Interviewer: A tyrosine lies exposed on the strands of our target, a PaaI family thioesterase from a Clostridiaceae bacterium.

The target sequence is: MKEDMTKLTQNDRVAELLGIRLAAVDIGYSLAELTIRQDHLNGVGTLHGGIIFSLADYAFAVAVNSGGVPTLAVNANISYFKPPRGPVVRAEAKVISSGRKVCCCEVEIRDDDGTPVAKFSGTGYRKTVPSKGE

The starting minibinder is: SRKKKLIIADLRELAQLIKESDESEEDLNIFMVGYAANVFQKYNVENSPELSQIISDKLYEGVSAEDIVKDLIKIFQQ

Structure prediction before any mutation:
């Protein structure tokens, strides 16, 4: 396994600010968590859609970078189904297509009780790191 | 179909943007992939993971971003 990938995502300042935690990682897979805080809420008292997106994006980034090739997000889409009750919201990311230059990954976001909250899909571009003197 | 015509029109715009650009090859590749993914999503193109894999293979083979977009247009013209 590529445990070093968790270190690649440890400098995510947004994740640190928001309290996003990595619960599990494997090649092409991640599970991230967020405990809802009052400063995560929108004006009507539900978890802010931007926070849900940030949780999903973190899980996406871990999963697509898990193979050790730096990968840049180039497209992301999210659909919101239901505000979560909490206290913990989880994002589970799975790479569904992994090419040498382009990958696709889906993230399911669920409430503490497993209820679907949102679904995120994204496309990653793999930045080749030259190994032969480049 | 009307959907295919709209997809082709957006891909032709992408090809023109690439042709007019003097950005690096890598930056054009990144731009092309993100733009194409947006087009596929905008029109709910089924098999977009398969199209992404085609783009990935061609990039790995060294095909230019412009030529990849031309190949994508041909796919939707059929």
């Amino acid at each position: 396994m590529k445990e070093d990938m968790t270190k690649l995502t440890q400098n995510d300042r947004v994740a640190e600010l928001l309290g996003i935690r990595l619960a599990a990682v494997d090649i092409g897979y991640s599970l991230a968590e967020l405990t809802i805080r009052q400063d995560h809420l929108n004006g009507v008292g539900t978890l802010h859609g931007g926070i849900i997106f940030s949780l999903a994006d973190y899980a996406f980034a871990v999963a697509v970078n898990s193979g050790g090739v730096p990968t840049l997000a180039v497209n992301a889409n999210i659909s919101y189904f239901k505000p979560p009750r909490g206290p913990v919201v989880r994002a589970e990311a799975k790479v569904i297509s992994s090419g040498r230059k382009v990958c696709c990954c889906e993230v399911e976001i669920r409430d503490d009780d497993g209820t679907p909250v949102a679904k995120f899909s994204g496309t990653g571009y793999r930045k080749t790191v030259p190994s032969k003197g480049e | 179909s009307r959907k295919k015509k709209l997809i082709i029109a957006d891909l032709r715009e992408l090809a023109q943007l690439i042709k007019e650009s003097d950005e690096s090859e890598e930056d054009l590749n990144i731009f092309m992939v993100g733009y194409a993914a947006n087009v596929f999503q905008k029109y709910n193109v089924e098999n977009s993971p398969e199209l992404s894999q085609i783009i990935s293979d061609k990039l790995y083979e060294g095909v230019s971003a412009e030529d990849i977009v031309k190949d994508l247009i041909k796919i939707f013209q059929q």

How do they meet?

Designer: The structures and binding outcomes here are all computed, not measured. That tyrosine, Tyr125, meets Glu26, Asn29, Ile30 and Val33 of binder helix 2. Binder helix 3 lies by the target's Gly99–Lys101 loop and Val102.

Interviewer: What does A37H/S56M do to the binder?

Designer: Predicted binding is far weaker, with no reliable placement. Ala37 sat against target Asn75 and Thr123, while Ser56 hydrogen-bonded to the backbone of Arg100, Lys101 and Val102. Histidine may crowd its site, and methionine lacks serine's hydroxyl.

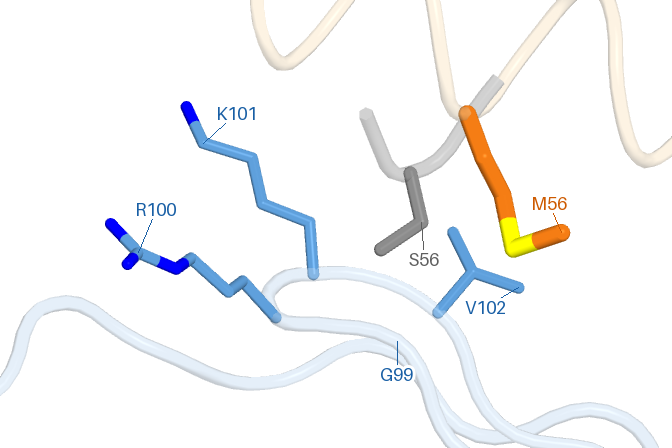
S56M beside target Gly99–Val102, with the old side chain gray, the new one orange and target residues blue. Each close-up shows one of several predicted models, with close polar atoms joined by dashes; the text goes by what most predictions agree on, which may be fewer bonds.

Interviewer: And I30L/G34A, in helix 2?

Designer: Predicted binding is about the same. Residue 30 trades target Leu72 for Val74 and keeps Tyr125. Ala34 also reaches Val74, but binder Val33 leaves it, so packing seems merely redistributed. The start remains the parent sequence.

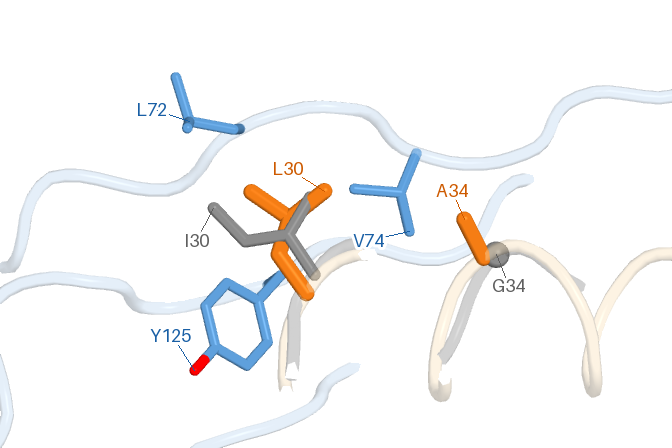
I30L/G34A with target Leu72, Val74 and Tyr125.

Interviewer: What about V33I/S52W/L59E/Y60K?

Designer: This mutant is predicted to impair binding severely. Val33 had touched target Val74, Val102 and Tyr125, Leu59 lay against Lys101, and Tyr60 bonded to Arg100. Tryptophan may be too bulky, but without a dependable complex the cause stays open.

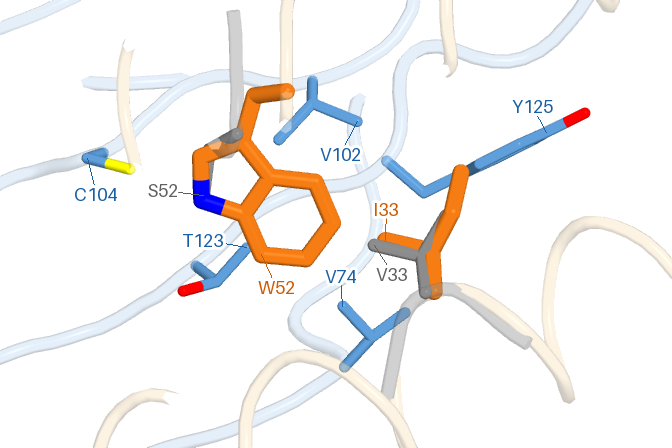
V33I/S52W with target Val74, Val102, Cys104 and Tyr125.

Interviewer: How does N29D/P49V/S52L/S56N fare?

Designer: Predicted binding is stronger, and this becomes the parent sequence. Where Ser52 in helix 3 only grazed the target, leucine rests against Cys104 and Thr123, plausibly burying more nonpolar surface. Asn56 keeps the backbone bonds and adds target Gly99, Asp29 stays on Tyr125, and Val49 makes little contact. Binder Glu26 loses its bond to Tyr125, and Val33 its packing there. No single change can take the credit.

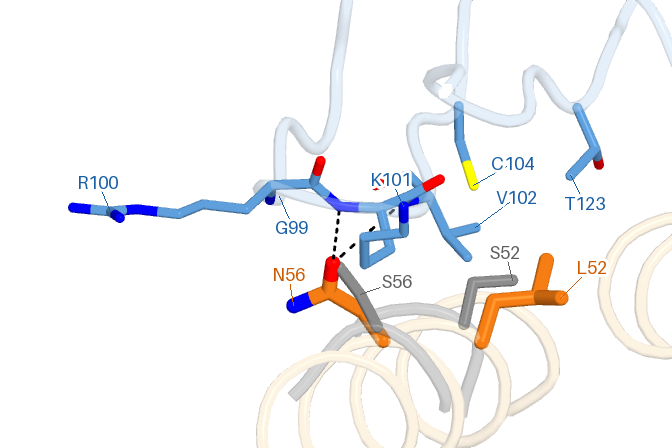
S56N/S52L with target Gly99–Val102, Cys104 and Thr123.

Interviewer: Then N56S/Y60T?

Designer: The pair is predicted to improve binding and is carried forward. Ser56 makes the same backbone bonds, Thr60 touches target Arg100 without tyrosine's hydrogen bond, and binder Val49 now reaches Cys104. Smaller side chains may let helix 3 settle better.

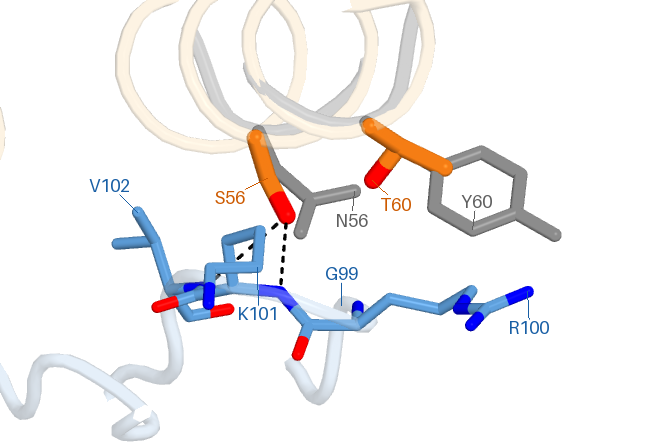
N56S/Y60T with target Gly99–Val102.

Interviewer: What happens with S56N/E61K?

Designer: Predicted binding hardly moves, so the parent sequence stays. Asn56 adds target Gly99, while binder Val49 and Thr60 lose their packing. Residue 61 has no lasting contact either way.

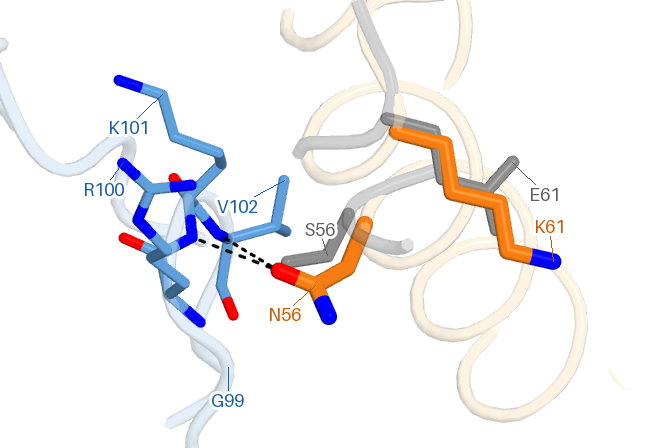
S56N/E61K with target Gly99–Val102.

Interviewer: And E26S/I30M/G34W/L52A?

Designer: Much weaker binding is predicted. In the current parent, Glu26 hydrogen-bonds to target Tyr125 and Thr128; serine hardly reaches Tyr125. Ala52 gives up leucine's packing on Val102, Cys104 and Thr123. Met30 gains target Leu72 and Trp34 gains Val74, apparently without compensating.

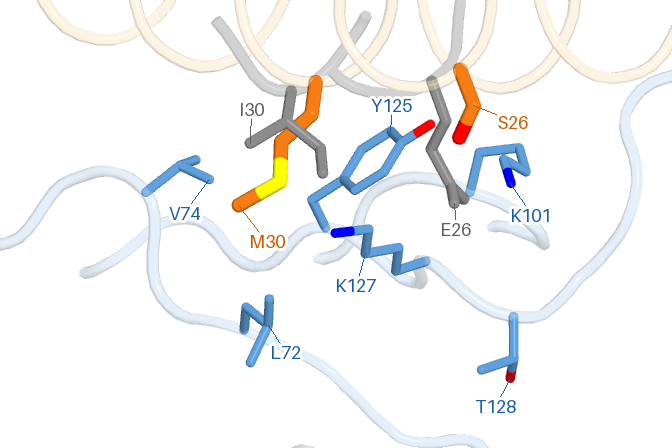
I30M/E26S with target Leu72, Tyr125 and Thr128.

Interviewer: What of E26R/L52H?

Designer: It is predicted to impair binding greatly. Arg26 loses glutamate's hydrogen bonds and brings a positive charge near target Lys127, which probably repels it. His52 keeps target Val102 and Cys104 but loses Thr123.

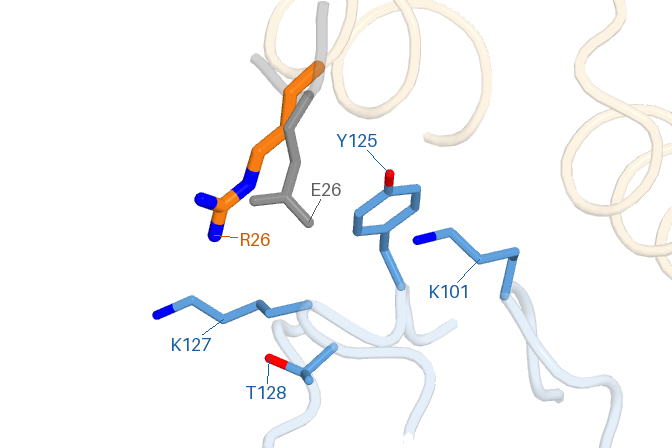
E26R with target Tyr125, Lys127 and Thr128.

Interviewer: And E26D/L52S, at the same positions?

Designer: Predicted binding is weaker. Aspartate keeps the charge but loses the bonds to target Tyr125 and Thr128, suggesting that reach matters. Ser52 also sheds leucine's packing, so either change could be responsible.

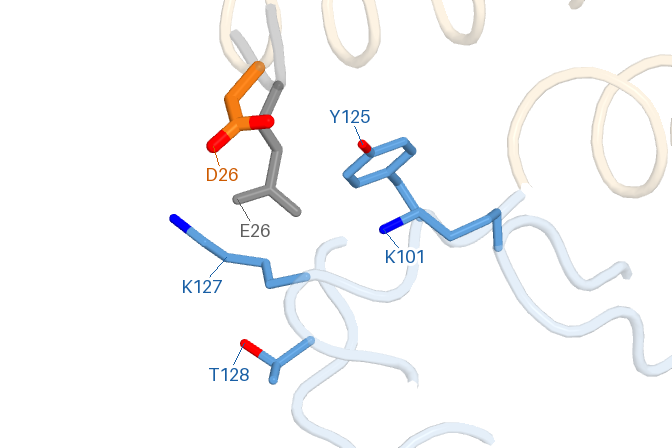
E26D with target Tyr125, Lys127 and Thr128.

Interviewer: How about N44G/V49P/L52F/Q53N?

Designer: The prediction is far weaker binding. Pro49 loses target Cys104, yet Phe52 keeps leucine's partners, Asn53 still bonds to Ser97, and binder loop residue 44 stays clear of the target. The contacts explain little; glycine and proline might alter the lead-in to helix 3.

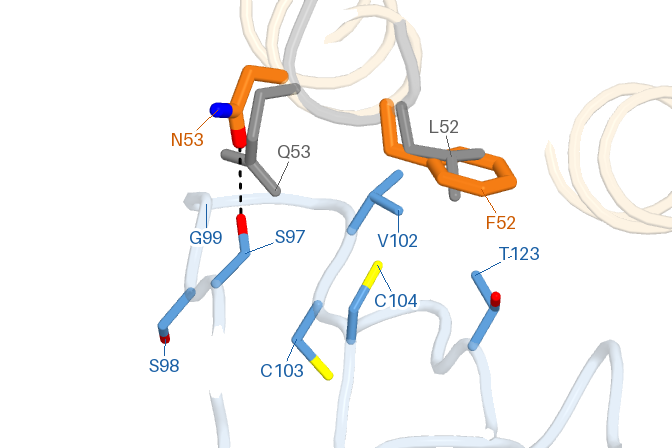
L52F/Q53N with target Ser97, Val102, Cys104 and Thr123.

Interviewer: What does I30A/A37G/L52N/Q53M give?

Designer: Weaker predicted binding. Ala30 retains target Tyr125, but Gly37 only skims Asn75 and Asn52 loses Thr123. Met53 spreads over Ser97, Ser98 and Val102 without glutamine's hydrogen bond. Several small losses may add up.

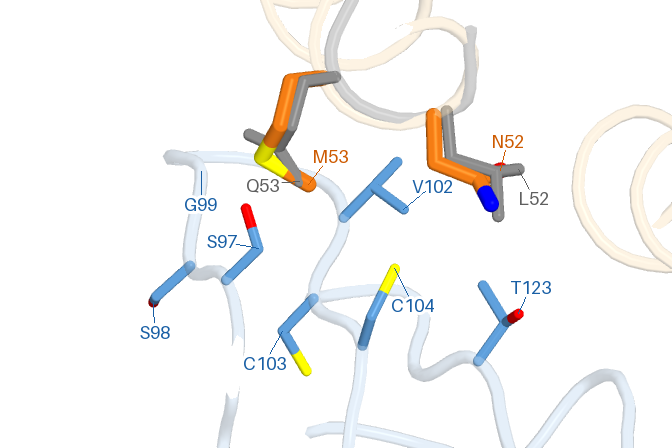
Q53M/L52N with target Ser97, Ser98, Val102 and Cys104.

Interviewer: And N38G/E61K?

Designer: Predicted binding is essentially unchanged. Residue 38 only brushes target Asn75 in either form, and residue 61 stays outside the interface. Neither change is kept.

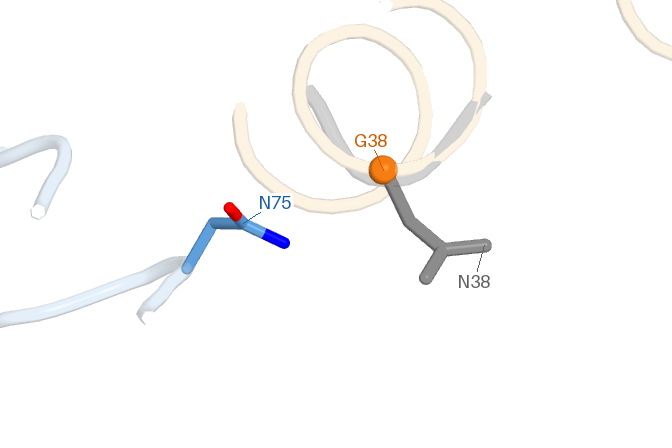
N38G with target Asn75.

Interviewer: What about swapping isomers, I30L/L52I?

Designer: That is predicted to impair binding sharply. Leu30 adds target Val74, but Ile52 loses Thr123 and binder Val49 leaves Cys104. Since I30L was tolerated alongside G34A, suspicion falls on Ile52, whose branching near the backbone may fit poorly.

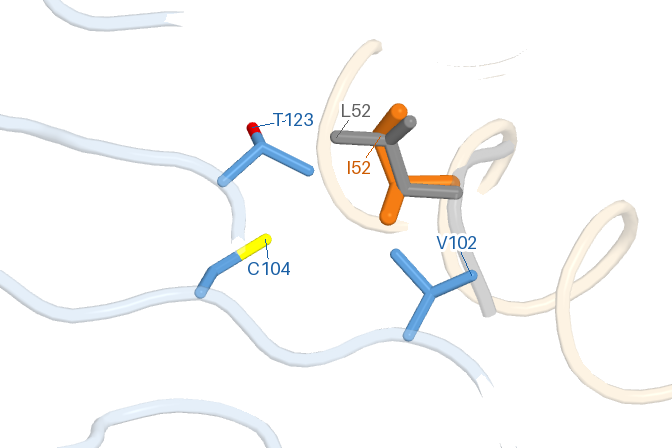
L52I with target Val102, Cys104 and Thr123.

Interviewer: How does K4R/S56N compare?

Designer: It is level with the parent in predicted binding and is not kept. Residue 4, in helix 1, makes no lasting contact. Asn56 again preserves the bonds to the target backbone, so serine and asparagine both seem suitable.

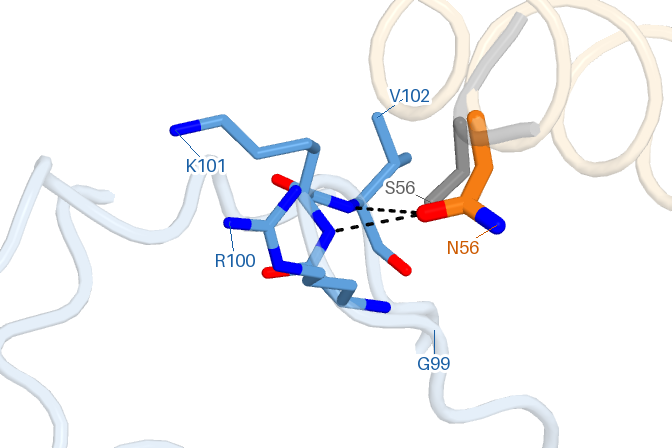
S56N with target Gly99–Val102.

Interviewer: And F31M/L52A/T60F/Q77E?

Designer: Predicted binding holds about steady, and the parent stays. Ala52 loses leucine's packing, while Phe60 keeps target Arg100 and adds Val129, Pro130 and Ser131. That new surface may offset the loss, so Leu52 is not indispensable. Binder residues 31 and 77 stay off the interface.

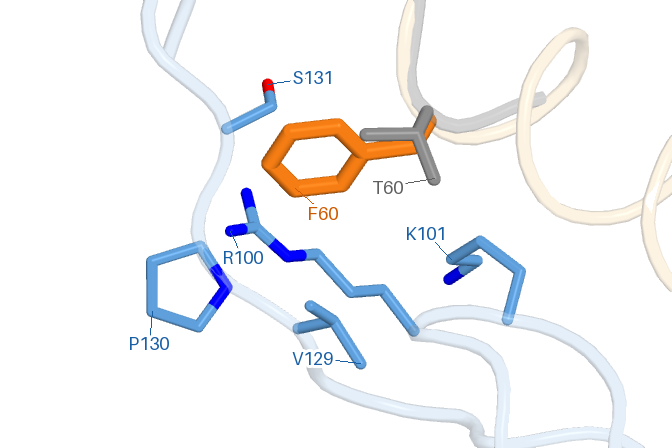
T60F with target Arg100, Val129, Pro130 and Ser131.

Interviewer: What follows from Q41Y/L59E?

Designer: Predicted binding is much weaker. Tyr41, in helix 2, touches target Asn75 and Asn77 but lacks glutamine's hydrogen bond to Asn75. Glu59 still lies against target Lys101, with no salt bridge despite the opposite charges. Leucine may better suit that lysine's nonpolar stem.

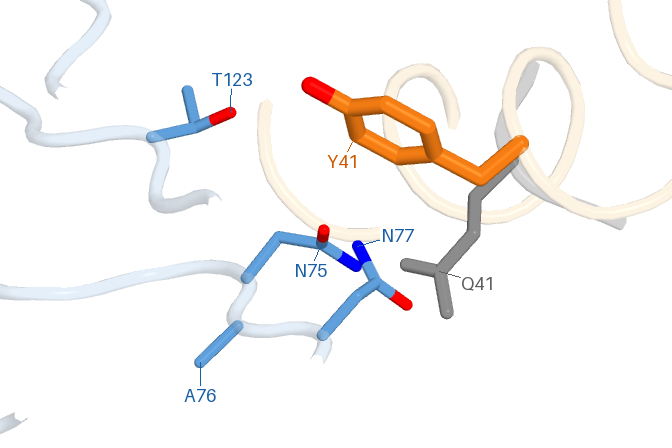
Q41Y with target Asn75 and Asn77.

Interviewer: And Q53Y/S56I?

Designer: These changes are predicted to impair binding heavily, leaving no trustworthy complex. Gln53 had bonded to target Ser97, and Ser56 to the loop backbone. Isoleucine's side chain, like methionine's, cannot replace serine's bonds, though Tyr53 may contribute too.

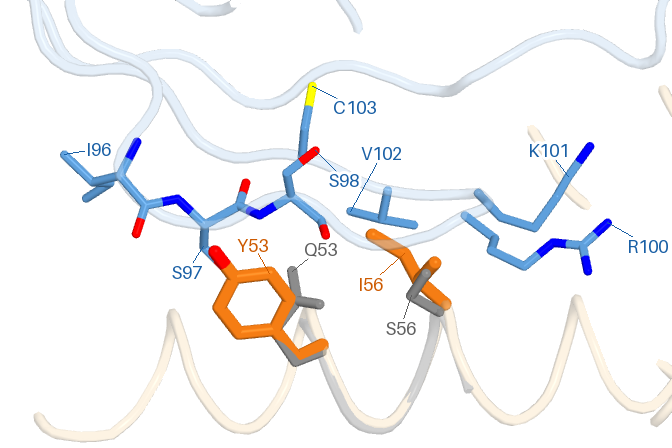
S56I/Q53Y laid onto the parent's pose, with target Ser97 and Arg100–Val102.

Interviewer: What about E26F/D29F/A37R/V49I?

Designer: Predicted binding is far weaker, and the placement is uncertain. Phenylalanines replace both acids beside target Tyr125, arginine replaces a small residue facing Asn75, and isoleucine enlarges the one at Cys104. Crowding and lost hydrogen bonds are plausible causes.

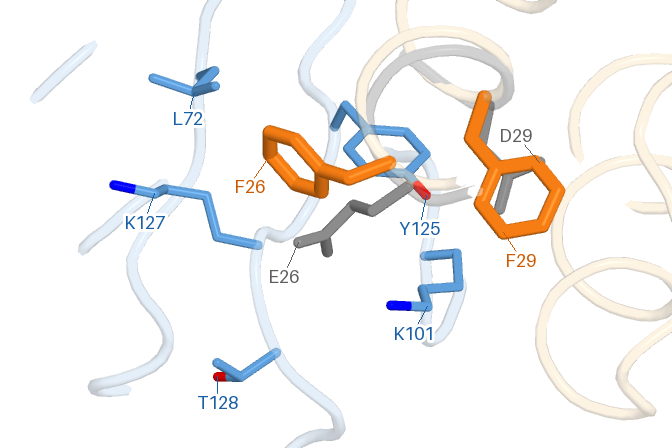
E26F/D29F with target Tyr125, Lys127 and Thr128.

Interviewer: And N38Q/Q41E/Q53L/L59E?

Designer: This mutant is predicted to impair binding. Leu53 loses the bond to target Ser97, and Glu41 shifts its bond from Asn75 to Asn77. Gln38 remains peripheral and Glu59 stays on target Lys101. The altered hydrogen bonds may matter, but no change is isolated.

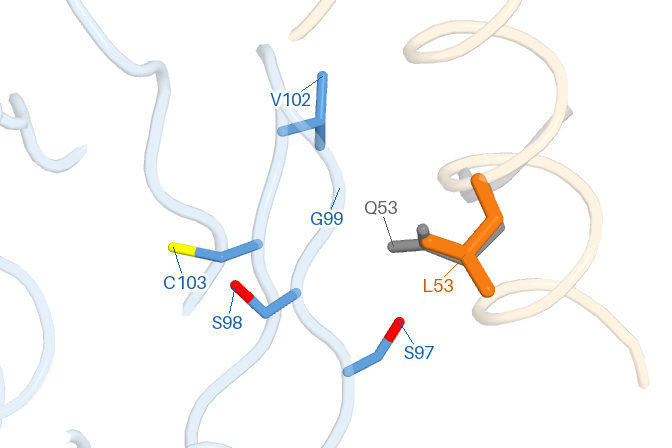
Q53L with target Ser97, Ser98 and Gly99.

Interviewer: Which design comes out best?

Designer: The one carrying N29D/P49V/S52L/Y60T, with Ser56 restored. Its modelled interface is confident, and predicted binding is stronger than at the start.

Its sequence is: SRKKKLIIADLRELAQLIKESDESEEDLDIFMVGYAANVFQKYNVENSVELLQIISDKLTEGVSAEDIVKDLIKIFQQ

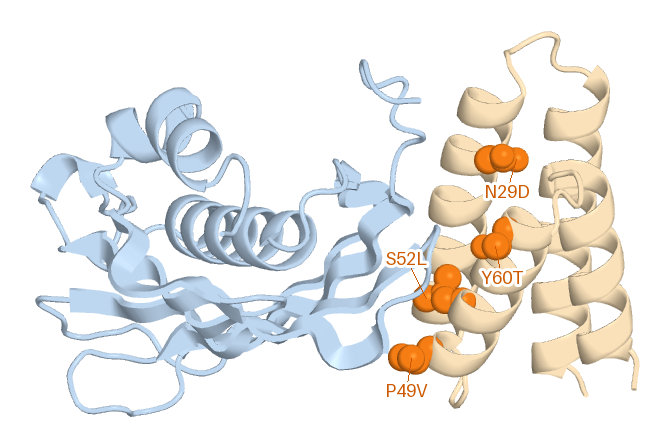
The final complex, with the target pale blue, the binder pale orange and side chains that differ from the start as orange spheres.

Interviewer: So what does this target want from a binder?

Designer: On helix 2, the predictions favor a long acidic Glu26 reaching target Tyr125 and Thr128, with binder residues 29, 30 and 33 packed around that tyrosine. They also favor a small Ala37 and a hydrogen-bonding Gln41 by target Asn75.

On helix 3, they favor nonpolar Val49 and Leu52 over target Cys104, although Ala52 is tolerated in a mutant that includes Phe60. Gln53 bonds to target Ser97, serine or asparagine at 56 bonds to the loop backbone, and Leu59 and Thr60 rest against target Lys101 and Arg100.

They disfavor short or positive side chains at 26, bulk at 37, nonpolar residues at 53 or 56, and glutamate at 59, though each warning comes from mutants with several changes.